A protein surface that mixes charged and nonpolar side chains poses a double problem: a binder must cover the nonpolar groups without stranding the charges away from water. The site considered here, formed by helices and loops of a bacterial nucleoside 2-deoxyribosyltransferase, was such a surface, and the binder was a nanobody. All structures and binding outcomes that follow are computational predictions, not measurements.

Target sequence: MAKNKVIYLSGPIMDEHLGEARAWREKAKELLRGEFKLLDPMRRKFEDHQVDSSNEIVEFDLQDIRDADIILVNYNKPSIGTSMEVFYAAHNLGKFVVAFSPFEFKDCSPWMVRYCTKILPSLESSCSYIINHFSSDIDRYE

Starting nanobody: DVQLQASGGGSVQAGGSLRLSCVASQNISSFSVVGWYRQVPGSQRERVALILADNLIYAGSVEGRFTISRDNAKNSIYLQMNNLKPEDSAVYYCRATGKGIYWGQGTQVTVSS

Co-folded model of the target and the binder:
Amino acid sequence: MAKNKVIYLSGPIMDEHLGEARAWREKAKELLRGEFKLLDPMRRKFEDHQVDSSNEIVEFDLQDIRDADIILVNYNKPSIGTSMEVFYAAHNLGKFVVAFSPFEFKDCSPWMVRYCTKILPSLESSCSYIINHFSSDIDRYE
Amino acid sequence: DVQLQASGGGSVQAGGSLRLSCVASQNISSFSVVGWYRQVPGSQRERVALILADNLIYAGSVEGRFTISRDNAKNSIYLQMNNLKPEDSAVYYCRATGKGIYWGQGTQVTVSS
């Protein structure tokens, strides 16, 4: 049975910027609703105060990346975690990586240029590109 | 509650044209994505054309022949279908996506050889 393609939503999740981290992910869900299954790492409620929280967070995120077909990356504010996720997804797993960034191509890190399949100027253009590129003409979405 | 009413289907000879309309009960500018899907009996519903922000997205089988548009003042979404082929025969559904997914009832398009 064919399954929906799966998109992992990669980008910074920092305490002082949680509103921004949520906002673009909620917009992505609206734009991609009915087209893809989304894995949003922010869906996981943090369990209270375990010593190994960082390890669990990283391992859950890496598993989401392994389970995804496509990685949608918010590169507006580059971060170590996001960059490591892009590297893992592209270099180790050969995943399809679409990033959006307000910076022109010449201003992007060579690492992002090397490992992103496509870099586009906005969330909307990235979602449009993903829909058009992964257009099975058959509606497999619920 | 959102309701979508599709119309404009009919029978036409191959090479002909039809224009589908879909009227929404609410302001269509409030939806993130609007578009058209089609379904042949026994098959899954397939994407035909979408409007996502300023981006127009077409299935490869219809690109160059079909044109999607919207008129926010009339709360309407249109699909201009030119150079129709028998394989375009299907029930056509409009869809709007925002906080949920909303479907129209569908309108039959039949293209004869």

Residues are numbered sequentially along each chain, without an antibody numbering scheme. Each design was made from the best design so far and compared with it.

The first design changed the nanobody's Ser32 to His in CDR1 and Gly98 to Tyr in CDR3. Ser32 had hydrogen-bonded to the target's Glu30, and the backbone of Gly98 to the target's Arg33. The design ranked far lower, and the model could not place it reliably on the target. Either ring may have crowded a close approach.

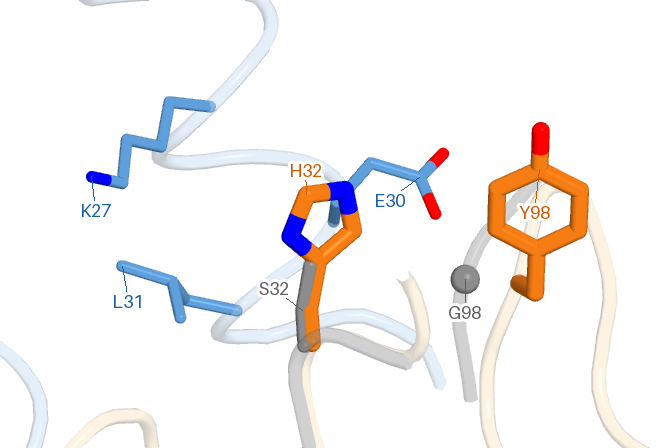
Ser32 to His and Gly98 to Tyr near the target's Lys27, Glu30 and Leu31, with old side chains gray, new ones orange and target residues blue. Here and below, any dashes link polar atoms that lie close in one sampled model; only those that persist from model to model count as bonds in the text.

Next, Leu50 to Gln in CDR2 was paired with Gly100 to Leu in CDR3. Leu50 had grazed the target's Glu35 and Ile131, and Gly100 its Arg33. The calculation strongly disfavored the pair and gave no dependable arrangement of the complex. Such light contacts did not explain so large a loss.

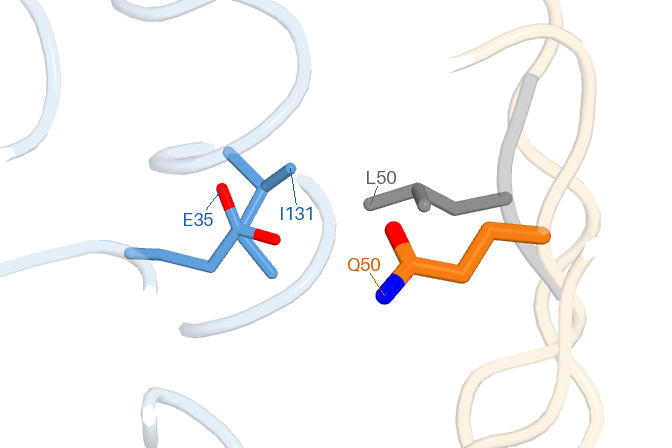
Leu50 to Gln, with the target's Glu35 and Ile131.

Another design combined Arg95 to His with Gly98 to Phe, both in CDR3. Arg95 had formed a salt bridge with the target's Glu35, while Gly98 supplied the backbone bond to its Arg33. By the model, this design was much less likely to bind. Neither new residue kept a stable contact, although the nanobody's Tyr37 now leaned against Glu35. Histidine, shorter than arginine and mostly uncharged, was probably a poor partner for the carboxylate, but the phenylalanine could also have been responsible.

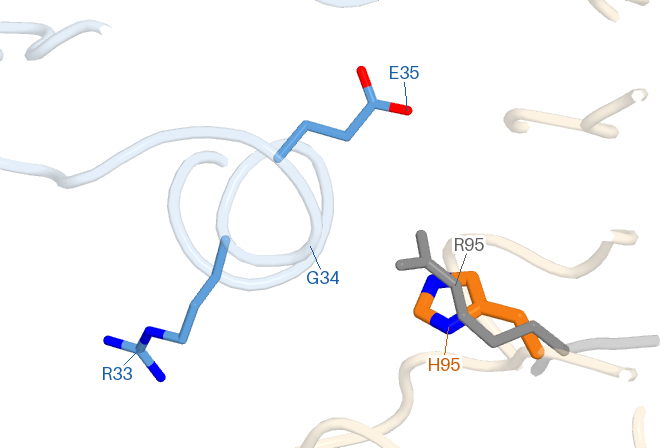
Arg95 to His, with the target's Arg33, Gly34 and Glu35.

Lys99 to Trp altered a CDR3 residue that only brushed the target's Arg33. It ranked lower. Tryptophan made equally little contact, so the large ring apparently bought no new interface, and the contacts left the decline unexplained.

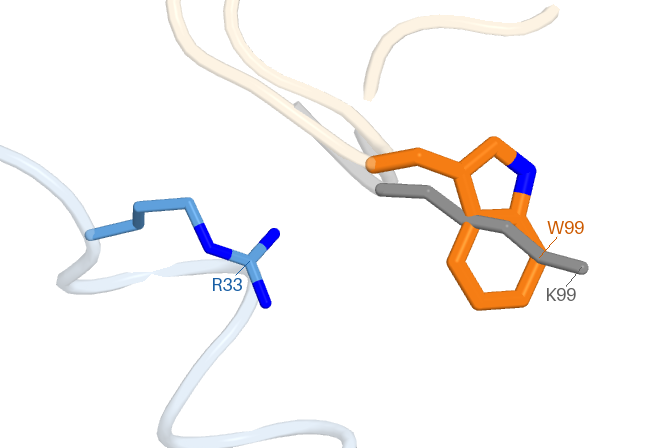
Lys99 to Trp, with the target's Arg33.

Thr97 to Asp put a negative charge on a CDR3 residue that had rested against the target's Arg33. The calculation disfavored it. Asp97 did form a salt bridge with Arg33, and the nanobody's Tyr37 settled against Glu35, but its Leu52 lost contact with the target's Glu124. The ion pair may not have repaid the cost of stripping water from a carboxylate near the acidic Glu30.

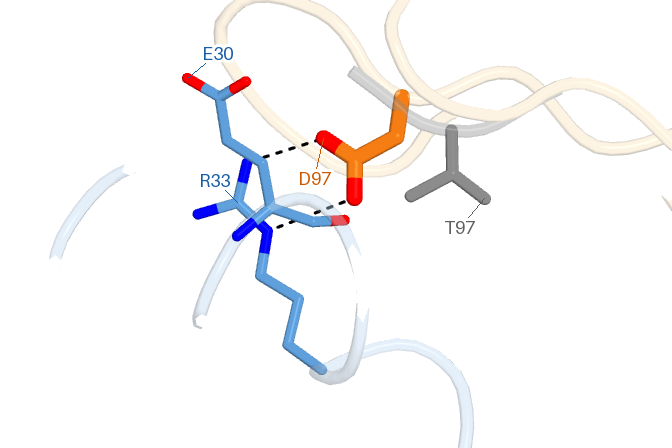
Thr97 to Asp, with the target's Glu30 and Arg33.

In CDR2, Leu52 to Ser shortened a side chain that had nestled against the target's Leu31, Glu124 and Cys127. The model judged this design less likely to bind. Serine only skimmed the target's Leu31, Ser128 and Ile131, and new contacts from the nanobody's Ser32, Tyr37 and Gln44 did not compensate. A small polar group probably left uncovered the nonpolar patch that leucine had filled.

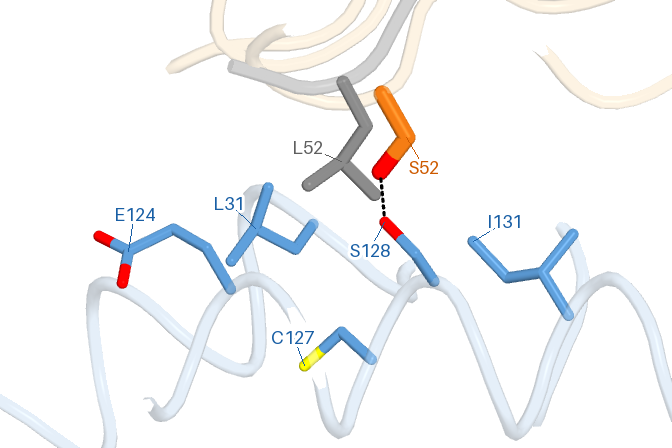
Leu52 to Ser, with the target's Leu31, Glu124, Cys127, Ser128 and Ile131.

Asn55 to Val, also in CDR2, replaced a residue lying against the target's Ser128. This design ranked lower. Valine scarcely reached Ser128, and the nanobody's Ile57 parted from the target's Asn132. The short, branched side chain seemed to lack the reach to meet this helix.

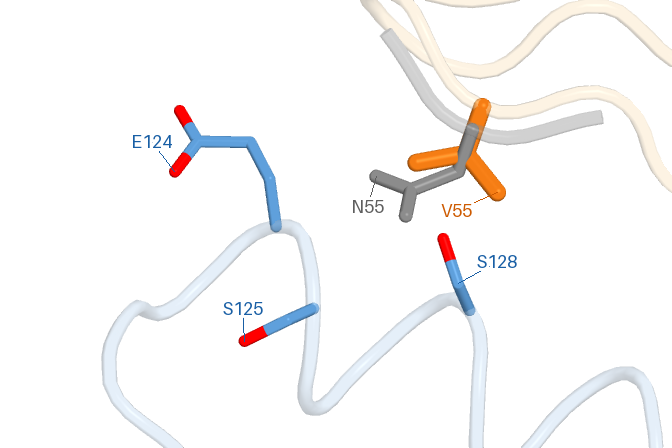
Asn55 to Val, with the target's Glu124, Ser125 and Ser128.

Leu50 to Val was then combined with Ile57 to Met in CDR2. Leu50 had lightly touched the target's Glu35 and Ile131, whereas Ile57 had spanned its Ser128, Ile131 and Asn132. The pair was disfavored by the calculation. Val50 made no lasting contact, and Met57 retained only Ser128. The nanobody gained hydrogen bonds from Asn55 to Ser128 and from Arg95 to the backbone of Arg33, but these apparently did not offset the poorer coverage around Ile131.

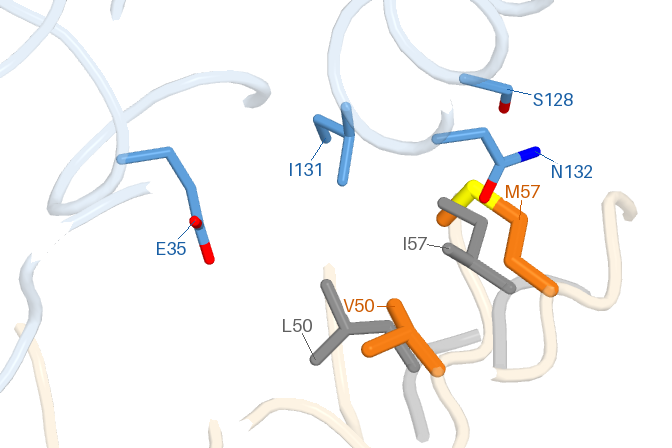
Leu50 to Val and Ile57 to Met, with the target's Glu35, Ser128, Ile131 and Asn132.

Arg95 to Tyr and Thr97 to Val altered the CDR3 partners of the target's Glu35 and Arg33, respectively. The design ranked far lower. Tyr95 just reached the target's Gly34, Val97 lay against its Glu30, and the backbone of the nanobody's Lys99 gained a hydrogen bond to Arg33. Loss of the salt bridge was a plausible cause, although the valine's share could not be separated.

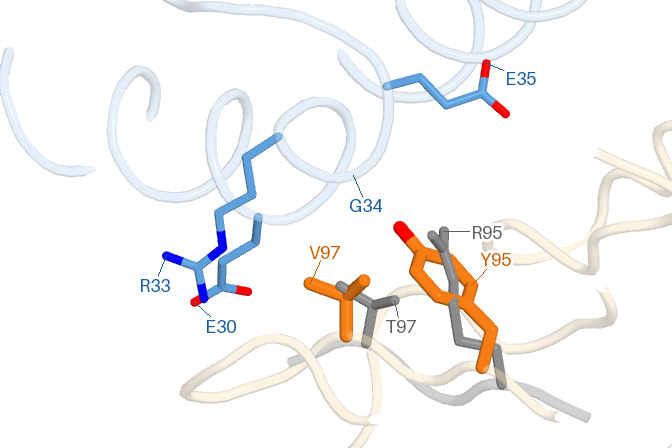
Arg95 to Tyr and Thr97 to Val, with the target's Glu30, Arg33, Gly34 and Glu35.

Thr97 to Ala trimmed the side chain that rested against the target's Arg33. By the model, binding became less likely. Alanine held no persistent contact, and the nanobody's Arg95 exchanged its salt bridge with Glu35 for a hydrogen bond to the backbone of Arg33. Since aspartate had also fared worse, threonine's branched, neutral side chain may have helped to seat CDR3.

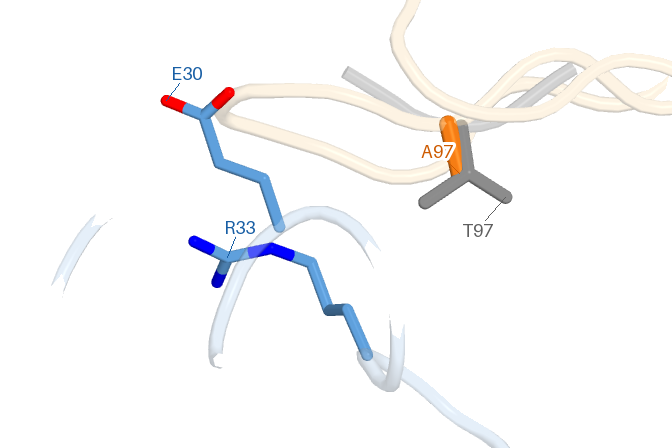
Thr97 to Ala, with the target's Glu30 and Arg33.

The following design joined Ser32 to Ala in CDR1 with Ile101 to Leu in CDR3. Ser32 had touched and hydrogen-bonded to the target's Glu30, and Ile101 had lain against its Arg33. The calculation favored the pair, which was carried forward in the new best design so far. Ala32 gave up the hydrogen bond but contacted both Glu30 and Leu31. Leu101 stayed against Arg33, while the nanobody's Thr97 left it. A methyl group may have suited Leu31 better than a hydroxyl did, though neither substitution could be credited alone.

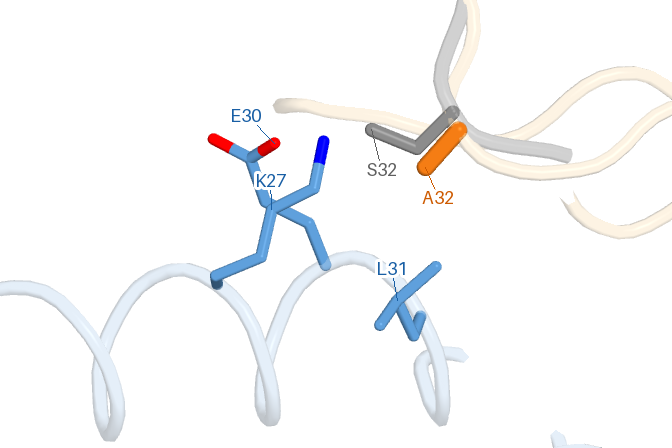
Ser32 to Ala, with the target's Lys27, Glu30 and Leu31.

On this background, Val33 to Ile in CDR1 accompanied Leu52 to Lys in CDR2. Both old residues had touched the target's Leu31, and Leu52 also its Glu124 and Cys127. The design was far less likely to bind, by the model, and its placement was uncertain. Burying a charge on the nonpolar patch may have been costly even with Glu124 nearby, and the larger isoleucine may have added crowding.

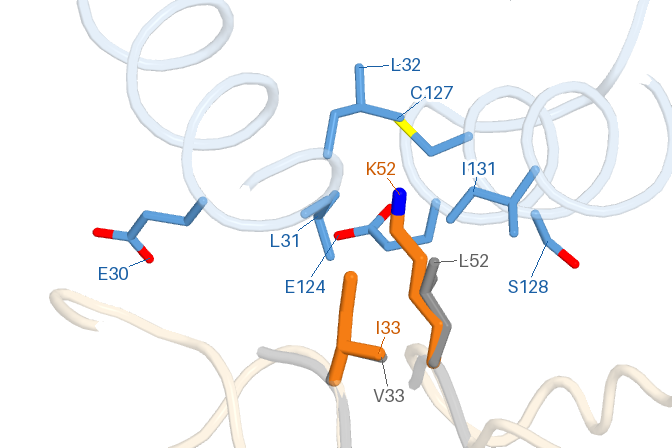
Val33 to Ile and Leu52 to Lys, laid onto the earlier design's pose, with the target's Glu30, Leu31, Leu32, Glu124, Cys127, Ser128 and Ile131.

Asn55 to Phe revisited the CDR2 position beside the target's Ser128. It ranked higher and was kept in the best design so far. The ring extended across the target's Glu124, Ser125 and Ser128. Because valine had ranked lower here, the gain probably came from reach and a broad, flat face rather than from nonpolar character alone.

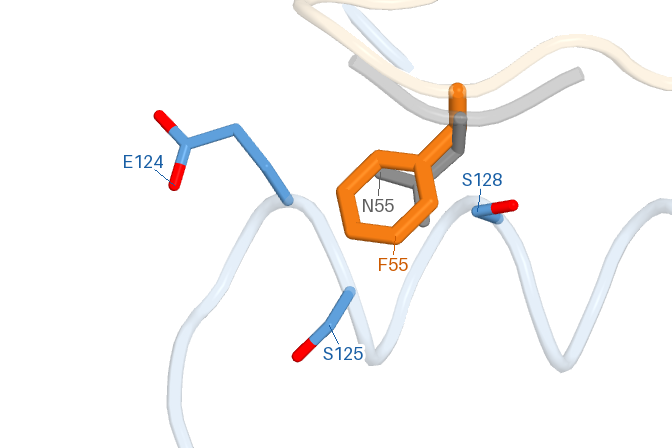
Asn55 to Phe, with the target's Glu124, Ser125 and Ser128.

Ala53 to Arg lengthened a CDR2 residue in contact with the target's Glu124. The calculation disfavored the substitution. Arginine still touched Glu124 but formed no salt bridge, and its positive charge came close to the target's Lys27. The nanobody's Thr97 also lost a hydrogen bond that it had by then acquired to the backbone of Glu30. Repulsion from Lys27 was a likely contributor.

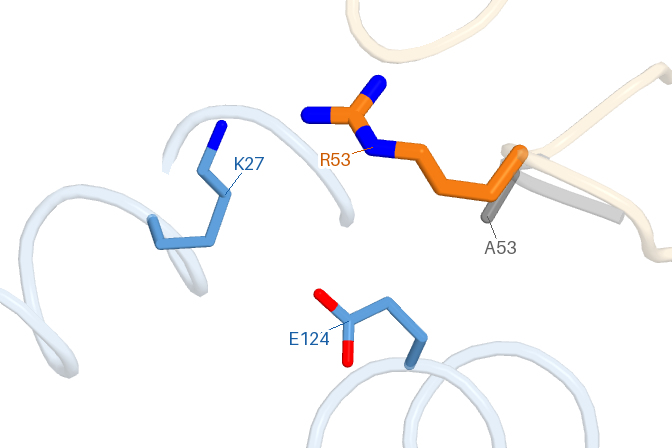
Ala53 to Arg, with the target's Lys27 and Glu124.

Leu52 to Ala was combined with Gly98 to Leu. Leu52 had covered the target's Leu31, Glu124 and Cys127, and the Gly98 backbone had bonded to its Arg33. This design ranked far lower, with no reliable placement. Alanine probably left a gap, as serine seemed to, and leucine may have obstructed CDR3.

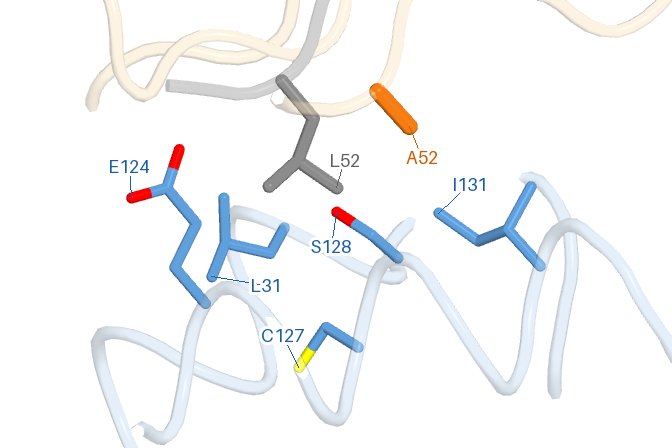
Leu52 to Ala, with the target's Leu31, Glu124, Cys127, Ser128 and Ile131.

The best design overall thus carried Ser32 to Ala, Asn55 to Phe and Ile101 to Leu. It ranked far higher than the starting nanobody, and its interface was predicted with confidence.

Final nanobody: DVQLQASGGGSVQAGGSLRLSCVASQNISSFAVVGWYRQVPGSQRERVALILADFLIYAGSVEGRFTISRDNAKNSIYLQMNNLKPEDSAVYYCRATGKGLYWGQGTQVTVSS

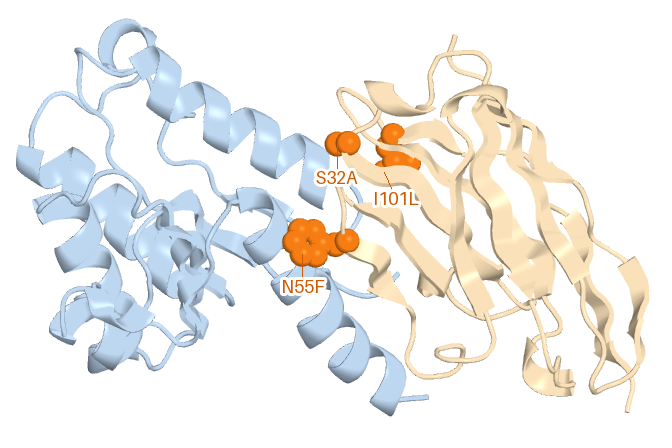
The final complex, with the target pale blue, the nanobody pale orange and the side chains that differ from the start as orange spheres.

Against the target's helices, the predictions favored close nonpolar coverage. The nanobody's Leu52 filled the patch at Leu31 and Cys127, with Ala32 and Val33 also touching Leu31. A broad ring at position 55 covered Glu124, Ser125 and Ser128, and Ile57 spanned Ser128, Ile131 and Asn132.

Around the target's loop, they favored polar anchors. The nanobody's Arg95 and framework Arg47 formed salt bridges with Glu35, to which Tyr37 added a hydrogen bond. Thr97 bonded to the backbone of Glu30, and the backbones of Gly98 and Lys99 to Arg33, against which Leu101 rested.

The predictions disfavored a small polar residue at nanobody position 52, arginine at 53, valine at 55, alanine or aspartate at 97, and tryptophan at 99. Every design that replaced Arg95 or Gly98 ranked far lower, so both appeared worth keeping, although neither was ever substituted alone.